User: What surface does this nanobody cover on its target, a PilZ domain-containing protein from Myxococcota?

Target: MTLGAITIAQGGQGEALAFAGEVLHVVIERAYAPGAPLSITLAREAGALSLSGKTIGSKRREDGRFDVRVRLVSLRREDRATLEALAAVRG

Starting nanobody: QVQLVESGGGLVQAGGSLRLSCAASGSISDDYEMGWYRQAPGKERELVAAIDSDGTTDYADSVKGRFTISRDNAKNTVYLQMNSLKPEDTAVYYCNFLEFVSVGGDYEILQYWGKGTPVTVSS

Folding the sequences together gives this model.
């Protein structure tokens, strides 16, 4: 279903839905302006990932939550591989 | 599904300018990001500039003020205007396309790459 539950240090929580390139797509309770820095904790059974990035943009969903896209910065090679593996299994 | 055709690379003197083009064709959603990455020998590929379907841009710090990304919606083409070029800008420049897709509540990001266009900036 999802890549995992997330918490945003700047506020809000939700789920990571997709990852490719350096872009993480999340669904959360609030929007962020383009360029806003985000610190994201992605929960996993094998241990949480700490990710940093900048918001590309936010779009309101029909359910009132927001689709937020984040370009990850300084992404470690190990963390990229983990995200790619999660995205490949998907669900 | 999406094919990318890059053009505009070449050899240029330091301080000069080049304009790269990337045309996307095929079945393209309303929701995407196009952009340019570059890779110099012995280095990792890095973002240069990106523009999404809403017109929001993102630039690497190293190119801000010198490079401009723009989009022609009618042709599904993005352009990278590279001014004040430096030898450090020498790299292969790759067009990148991210398609954001939602089918039945599932979200995917589909990634496409161009074959790359070399840019050499000589002293």

Reply: It covers a face made mostly of strands, where the target's L17, A18, F19, A20 and V23 form a hydrophobic patch beside H25 and the basic K59, R61, R69 and R71. The nanobody's CDR3 lies over the patch, while acidic residues in CDR1 and CDR2 meet positive charges. Numbering is sequential along each chain, not by an antibody scheme. Every structure and binding outcome here is computed, and none is measured.

User: What happens with the nanobody mutations T56S, D58S and I109Q together?

Reply: This variant is predicted to weaken binding greatly. In the starting design, T56 rests against the target's P34, D58 forms a salt bridge with R71, and I109 sits on A18, F19, A20 and V23. The variant has no reliable placement on the target. A polar glutamine may suit that patch poorly, but the mutations can't be judged separately.

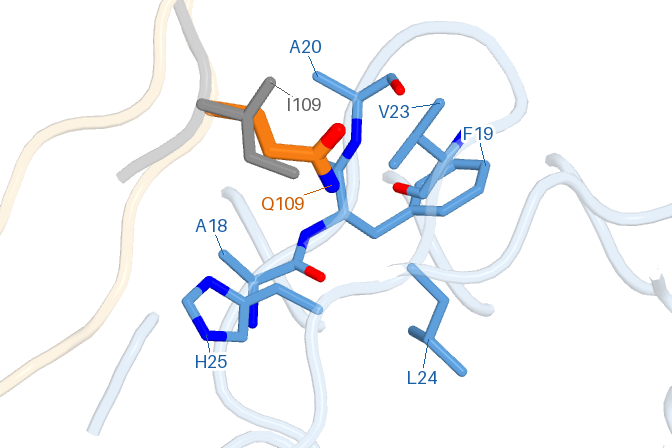
I109Q near the target's A18, F19, A20 and V23, with the old side chain gray, the new one orange and target residues blue. Each close-up shows one of several predicted models, with close polar atoms joined by dashes; only those that persist from model to model count as bonds in the text.

User: What about D54N, in CDR2?

Reply: Predicted binding is essentially unchanged. D54 pairs with the target's K59, which the neutral asparagine only grazes. The nanobody's D31 also loses its salt bridge to K59, while its Y37 gains a hydrogen bond to the backbone of the target's G21. The starting design remains the running best.

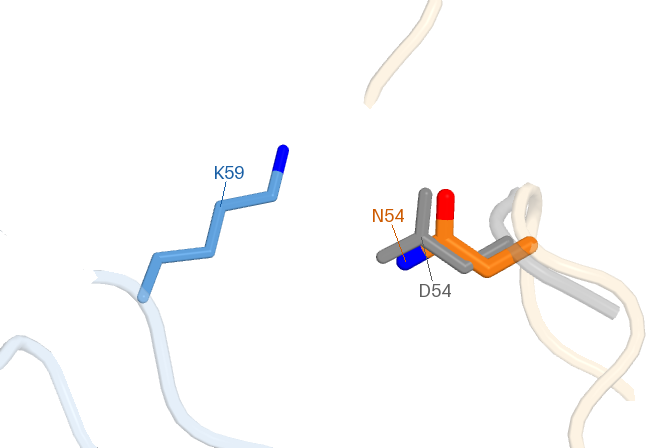
D54N beside the target's K59.

User: And F100E with Q111Y, both in CDR3?

Reply: The pair is predicted to impair binding severely. F100 lies against the target's R69, and Q111 just brushes G21. Glutamate could in principle pair with arginine, but it gives up the ring's broad surface, and no dependable complex emerges. Either mutation could be responsible.

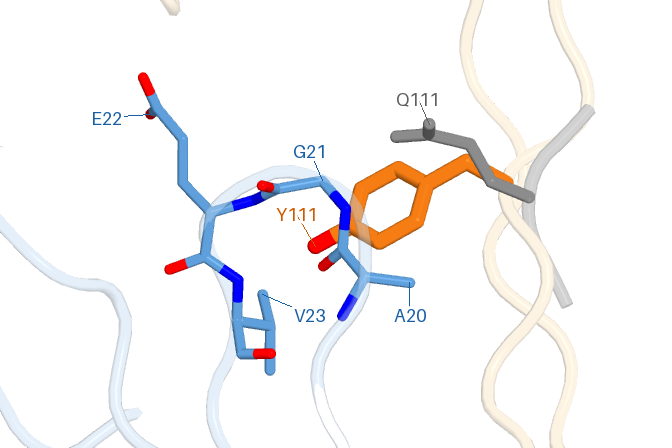
Q111Y near the target's A20, G21, E22 and V23.

User: How does D31E with F100Q fare?

Reply: It is predicted to weaken binding sharply. D31, in CDR1, makes salt bridges with the target's K59 and R69. Glutamate keeps that charge on a longer side chain, while glutamine removes the ring against R69. The variant finds no clear binding position, perhaps because both mutations disturb partners of the same arginine.

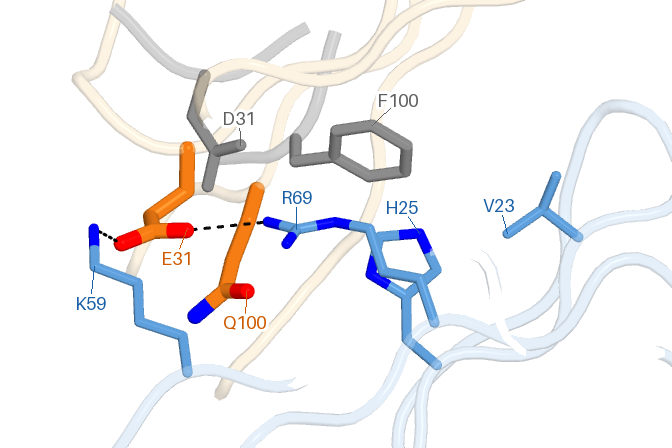
D31E and F100Q with the target's V23, H25, K59 and R69.

User: What do D54Q and T56Y do?

Reply: They leave predicted binding about where it was. Q54 gives up the salt bridge to the target's K59 and has no lasting contact. Y56 keeps threonine's contact with P34, adds the target's I56 and hydrogen-bonds to the backbone of G35. Gains may offset losses, or this edge of the site may matter little.

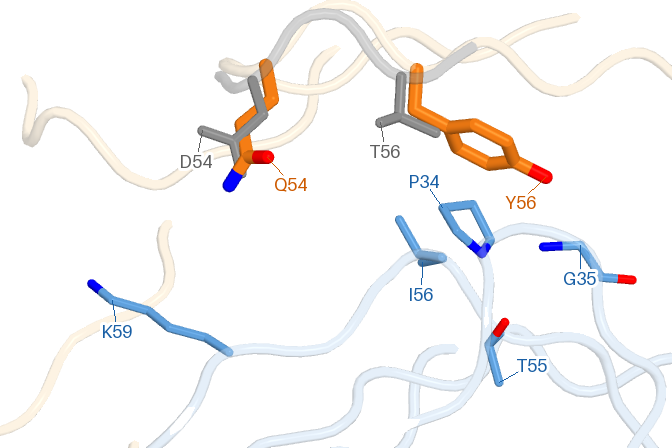
T56Y and D54Q near the target's P34, G35, I56 and K59.

User: Suppose D31W, D58H and Y107F are combined.

Reply: Together they are predicted to impair binding greatly. The aspartates had paired with the target's K59, R69 and R71. Y107, in CDR3, had rested on L17 and H25, hydrogen-bonding to R61 and through a backbone link to R90. Losing the acidic groups and the tyrosine hydroxyl at once may be too much, though the modelled complex is too uncertain to say.

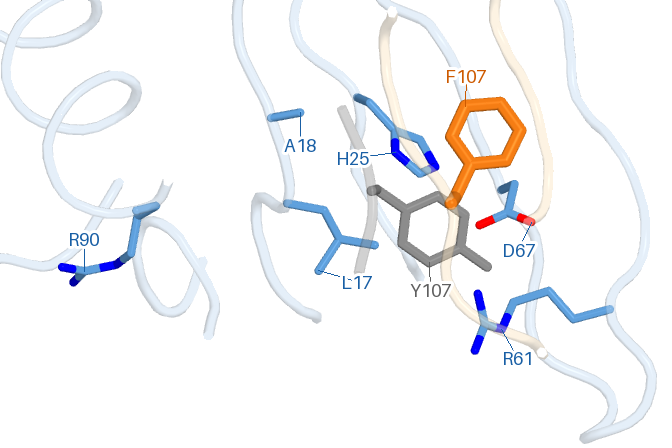
Y107F among the target's L17, H25, R61, D67 and R90.

User: What does I109S do alone?

Reply: This mutation is predicted to weaken binding drastically, leaving no trustworthy placement. Isoleucine covers the target's A18, F19, A20 and V23. Serine is small and polar, so it probably cannot supply the hydrophobic packing that holds CDR3 there.

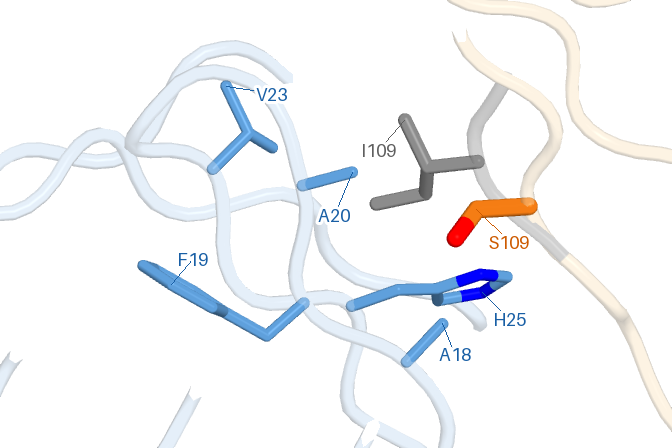
I109S at the target's A18, F19, A20 and V23.

User: And D58Y?

Reply: D58Y is predicted to strengthen binding, and it becomes the running best. The salt bridge to the target's R71 gives way to a ring packed against that arginine, whose flat, charged end often favors aromatic partners. The nanobody's L98 also gains contact with the target's A20, although the D31 bridge to K59 and the T56 contact with P34 disappear.

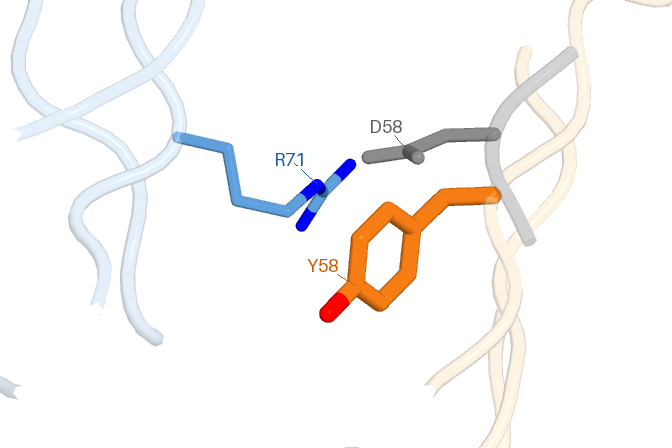
D58Y beside the target's R71.

User: With Y58 in place, what does Y107L do?

Reply: It is predicted to impair binding. In the running best, Y107 touches the target's L17, A18 and H25 and hydrogen-bonds to H25 and R69. Leucine keeps the packing on L17 and H25 and the backbone link to R90, but loses the rest, and I109 slips off V23. Hydrophobic contact alone seems insufficient here.

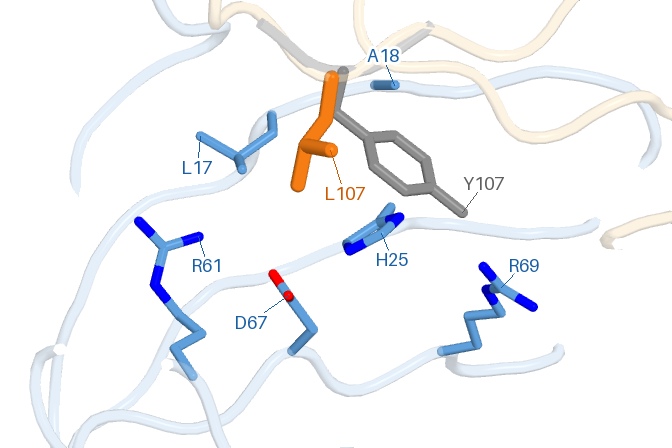
Y107L with the target's L17, A18, H25 and R69.

User: What about D31W with I109P?

Reply: This combination is predicted to weaken binding heavily, with no convincing complex. Tryptophan cannot keep D31's salt bridge to the target's R69. Proline replaces the isoleucine on the hydrophobic patch and constrains the CDR3 backbone. Given the serine result, position 109 is a plausible cause, but it isn't isolated here.

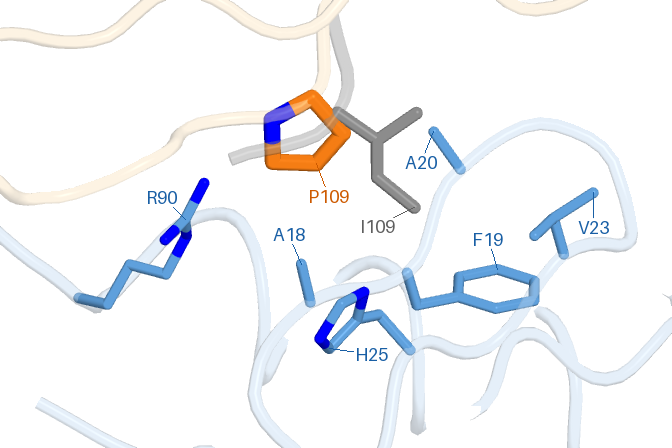
I109P near the target's A18, F19, A20 and V23.

User: How do D31G, E33Q and F100I turn out?

Reply: Binding is predicted to be severely impaired. These mutations remove the CDR1 charges that pair with the target's R69 and R71, and replace the flat ring against R69 with a branched side chain. No dependable placement remains, and their separate effects are unknown.

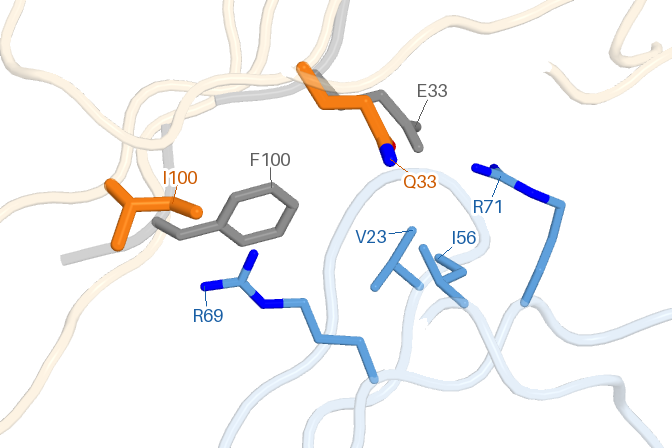
E33Q and F100I near the target's V23, R69 and R71.

User: What happens with Y107K and E108L?

Reply: The pair is predicted to improve binding and is carried forward as the running best. K107 loses tyrosine's hydrogen bonds, but it still lies on the target's L17 and H25 and forms a salt bridge with D67. E108 only skimmed A18 and R90, and L108 only skims A18. The new charge pair is a plausible reason, though removing the glutamate may also contribute.

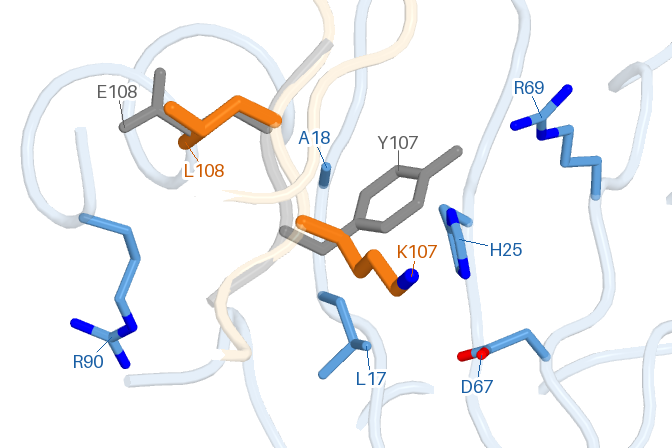
Y107K and E108L with the target's L17, A18, H25, D67 and R90.

User: And I109Y on that design?

Reply: It is predicted to weaken binding greatly. Tyrosine offers plenty of surface for the target's A18, F19, A20 and V23, yet the variant has no well-defined position. Since both smaller serine and larger tyrosine fare badly, the patch appears to need isoleucine's shape as well as its nonpolar character.

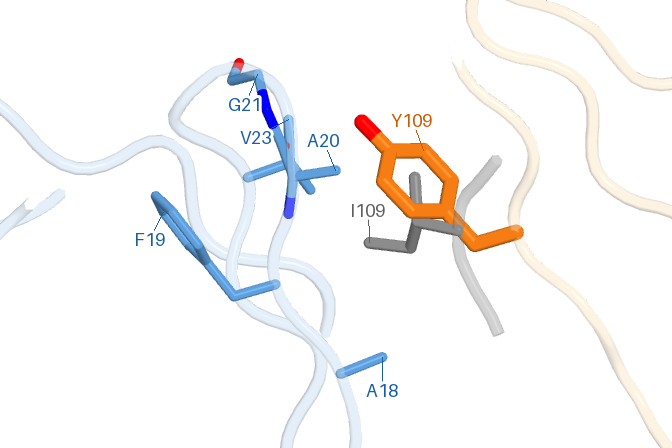
I109Y near the target's A18, F19, A20 and V23.

User: What about Y58Q, L98I and F100A?

Reply: They are predicted to impair binding sharply. Y58 had packed against the target's R71, L98 against A20 and V23, and F100 against V23 and R69. Both rings go and the leucine's branching shifts, leaving no credible complex. Lost packing is a likely cause, but it can't be assigned to one position.

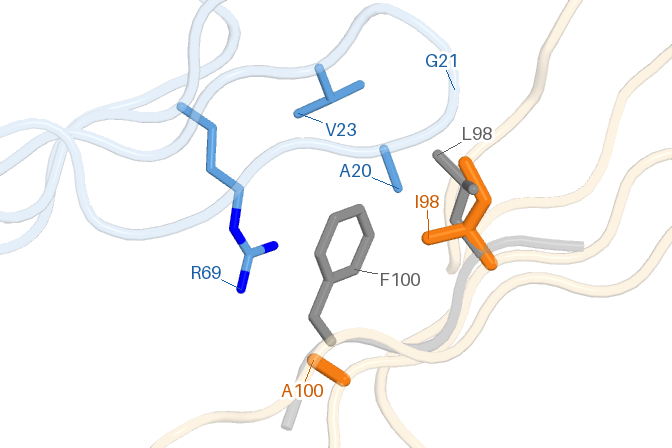
L98I and F100A near the target's A20, V23 and R69.

User: How does F100W do by itself?

Reply: A large weakening of binding is predicted. Phenylalanine lies against the target's V23 and R69, whereas the tryptophan variant cannot be placed reliably. Being aromatic is apparently not enough. Along with the other replacements here, this suggests a space closely matched to phenylalanine.

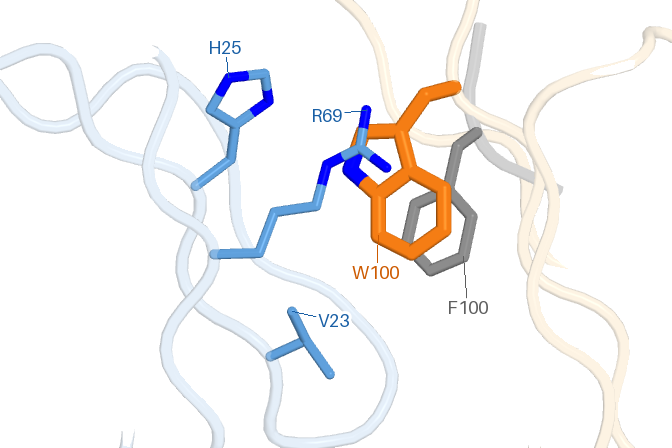
F100W with the target's V23, H25 and R69.

User: Consider E33L, T56L and K107L.

Reply: This variant is predicted to impair binding heavily, and its placement is uncertain. The leucines remove E33's salt bridge to the target's R71 and K107's to D67, while T56 had no persistent contact to lose. The missing charge pairs are the likelier explanation, though neither is tested alone.

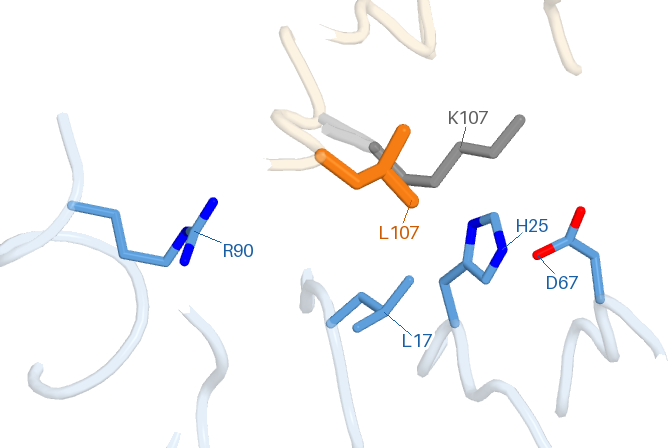
K107L near the target's L17, H25, D67 and R90.

User: What do E33R, F100D and K107E give?

Reply: They are predicted to weaken binding drastically, with no clear complex. On the earlier structure, R33 would face the target's R71 and E107 its D67, turning attractions into likely repulsions. D100 also removes the ring against V23 and R69. Any of these could contribute.

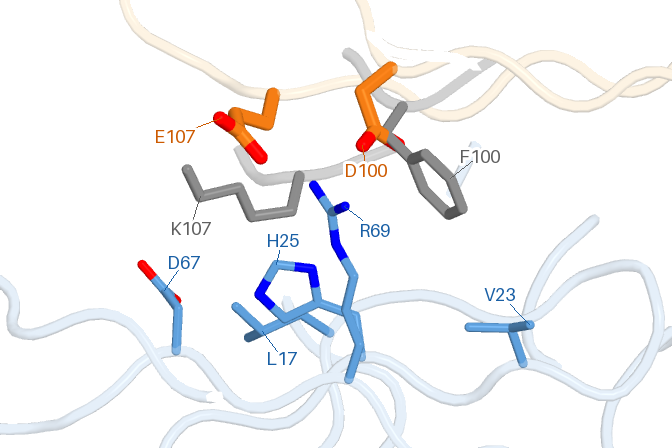
K107E and F100D near the target's V23, H25, D67 and R69.

User: And Y58W, K107R and L108W?

Reply: These mutations are predicted to strengthen binding greatly, making this the running best. W58 keeps a ring against the target's R71. R107 retains the contacts with L17 and H25 and the salt bridge to D67, packs against D67 too, and restores the backbone hydrogen bond to R90, despite lying near the like-charged R61. Where leucine only skimmed A18, W108 rests on R90 and G91.

Elsewhere, the nanobody's G105 gains a backbone hydrogen bond to R61, and Q111 settles against A20. Broader packing may explain the gain, but no single mutation can take the credit.

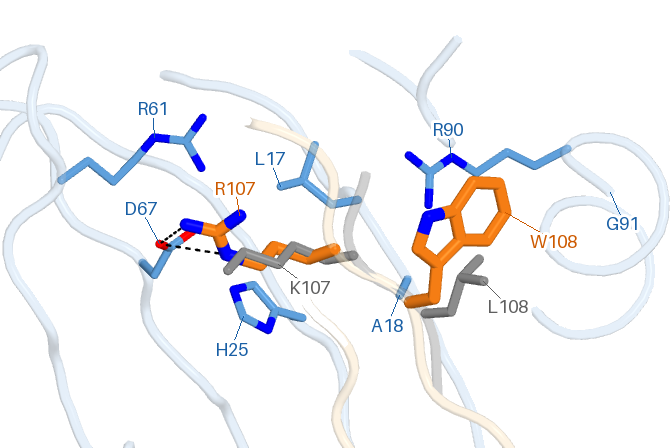
K107R and L108W with the target's L17, H25, R61, D67, R90 and G91.

User: Which design is best overall?

Reply: That variant, which differs from the start by D58W, Y107R and E108W. It is predicted to bind far more strongly than the starting design, and its interface is modelled with confidence.

Final nanobody: QVQLVESGGGLVQAGGSLRLSCAASGSISDDYEMGWYRQAPGKERELVAAIDSDGTTWYADSVKGRFTISRDNAKNTVYLQMNSLKPEDTAVYYCNFLEFVSVGGDRWILQYWGKGTPVTVSS

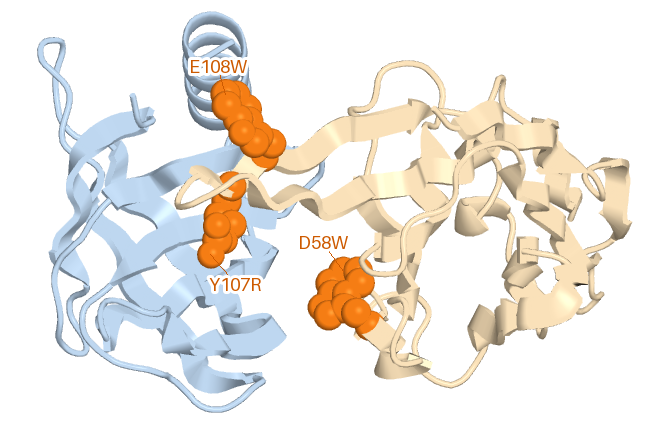
The whole final complex, with the target pale blue, the nanobody pale orange and side chains that differ from the start as orange spheres.

User: What does this target want from a binder?

Reply: The predictions favor a closely fitted hydrophobic center in CDR3: isoleucine at 109 on the target's A18, F19, A20 and V23, and phenylalanine at 100 against R69, with L98 alongside. Around it, they favor an aromatic ring at 58 against R71 and a long, positive side chain at 107 that crosses L17 and H25 to reach D67. Tryptophan at 108, against R90 and G91, belongs to the best combination.

The best design also keeps D31 and E33 paired with the target's R69 and R71, though neither is mutated alone. The nanobody's D106 pairs with R90, and its framework contributes Y37 and L47 against E22 and E44 against R77. Positions 54 and 56 appear more tolerant.

The predictions argue against shrinking or enlarging the side chain at 109, replacing F100 even with another ring such as tryptophan, putting leucine at 107, or stripping or reversing several charge pairs at once.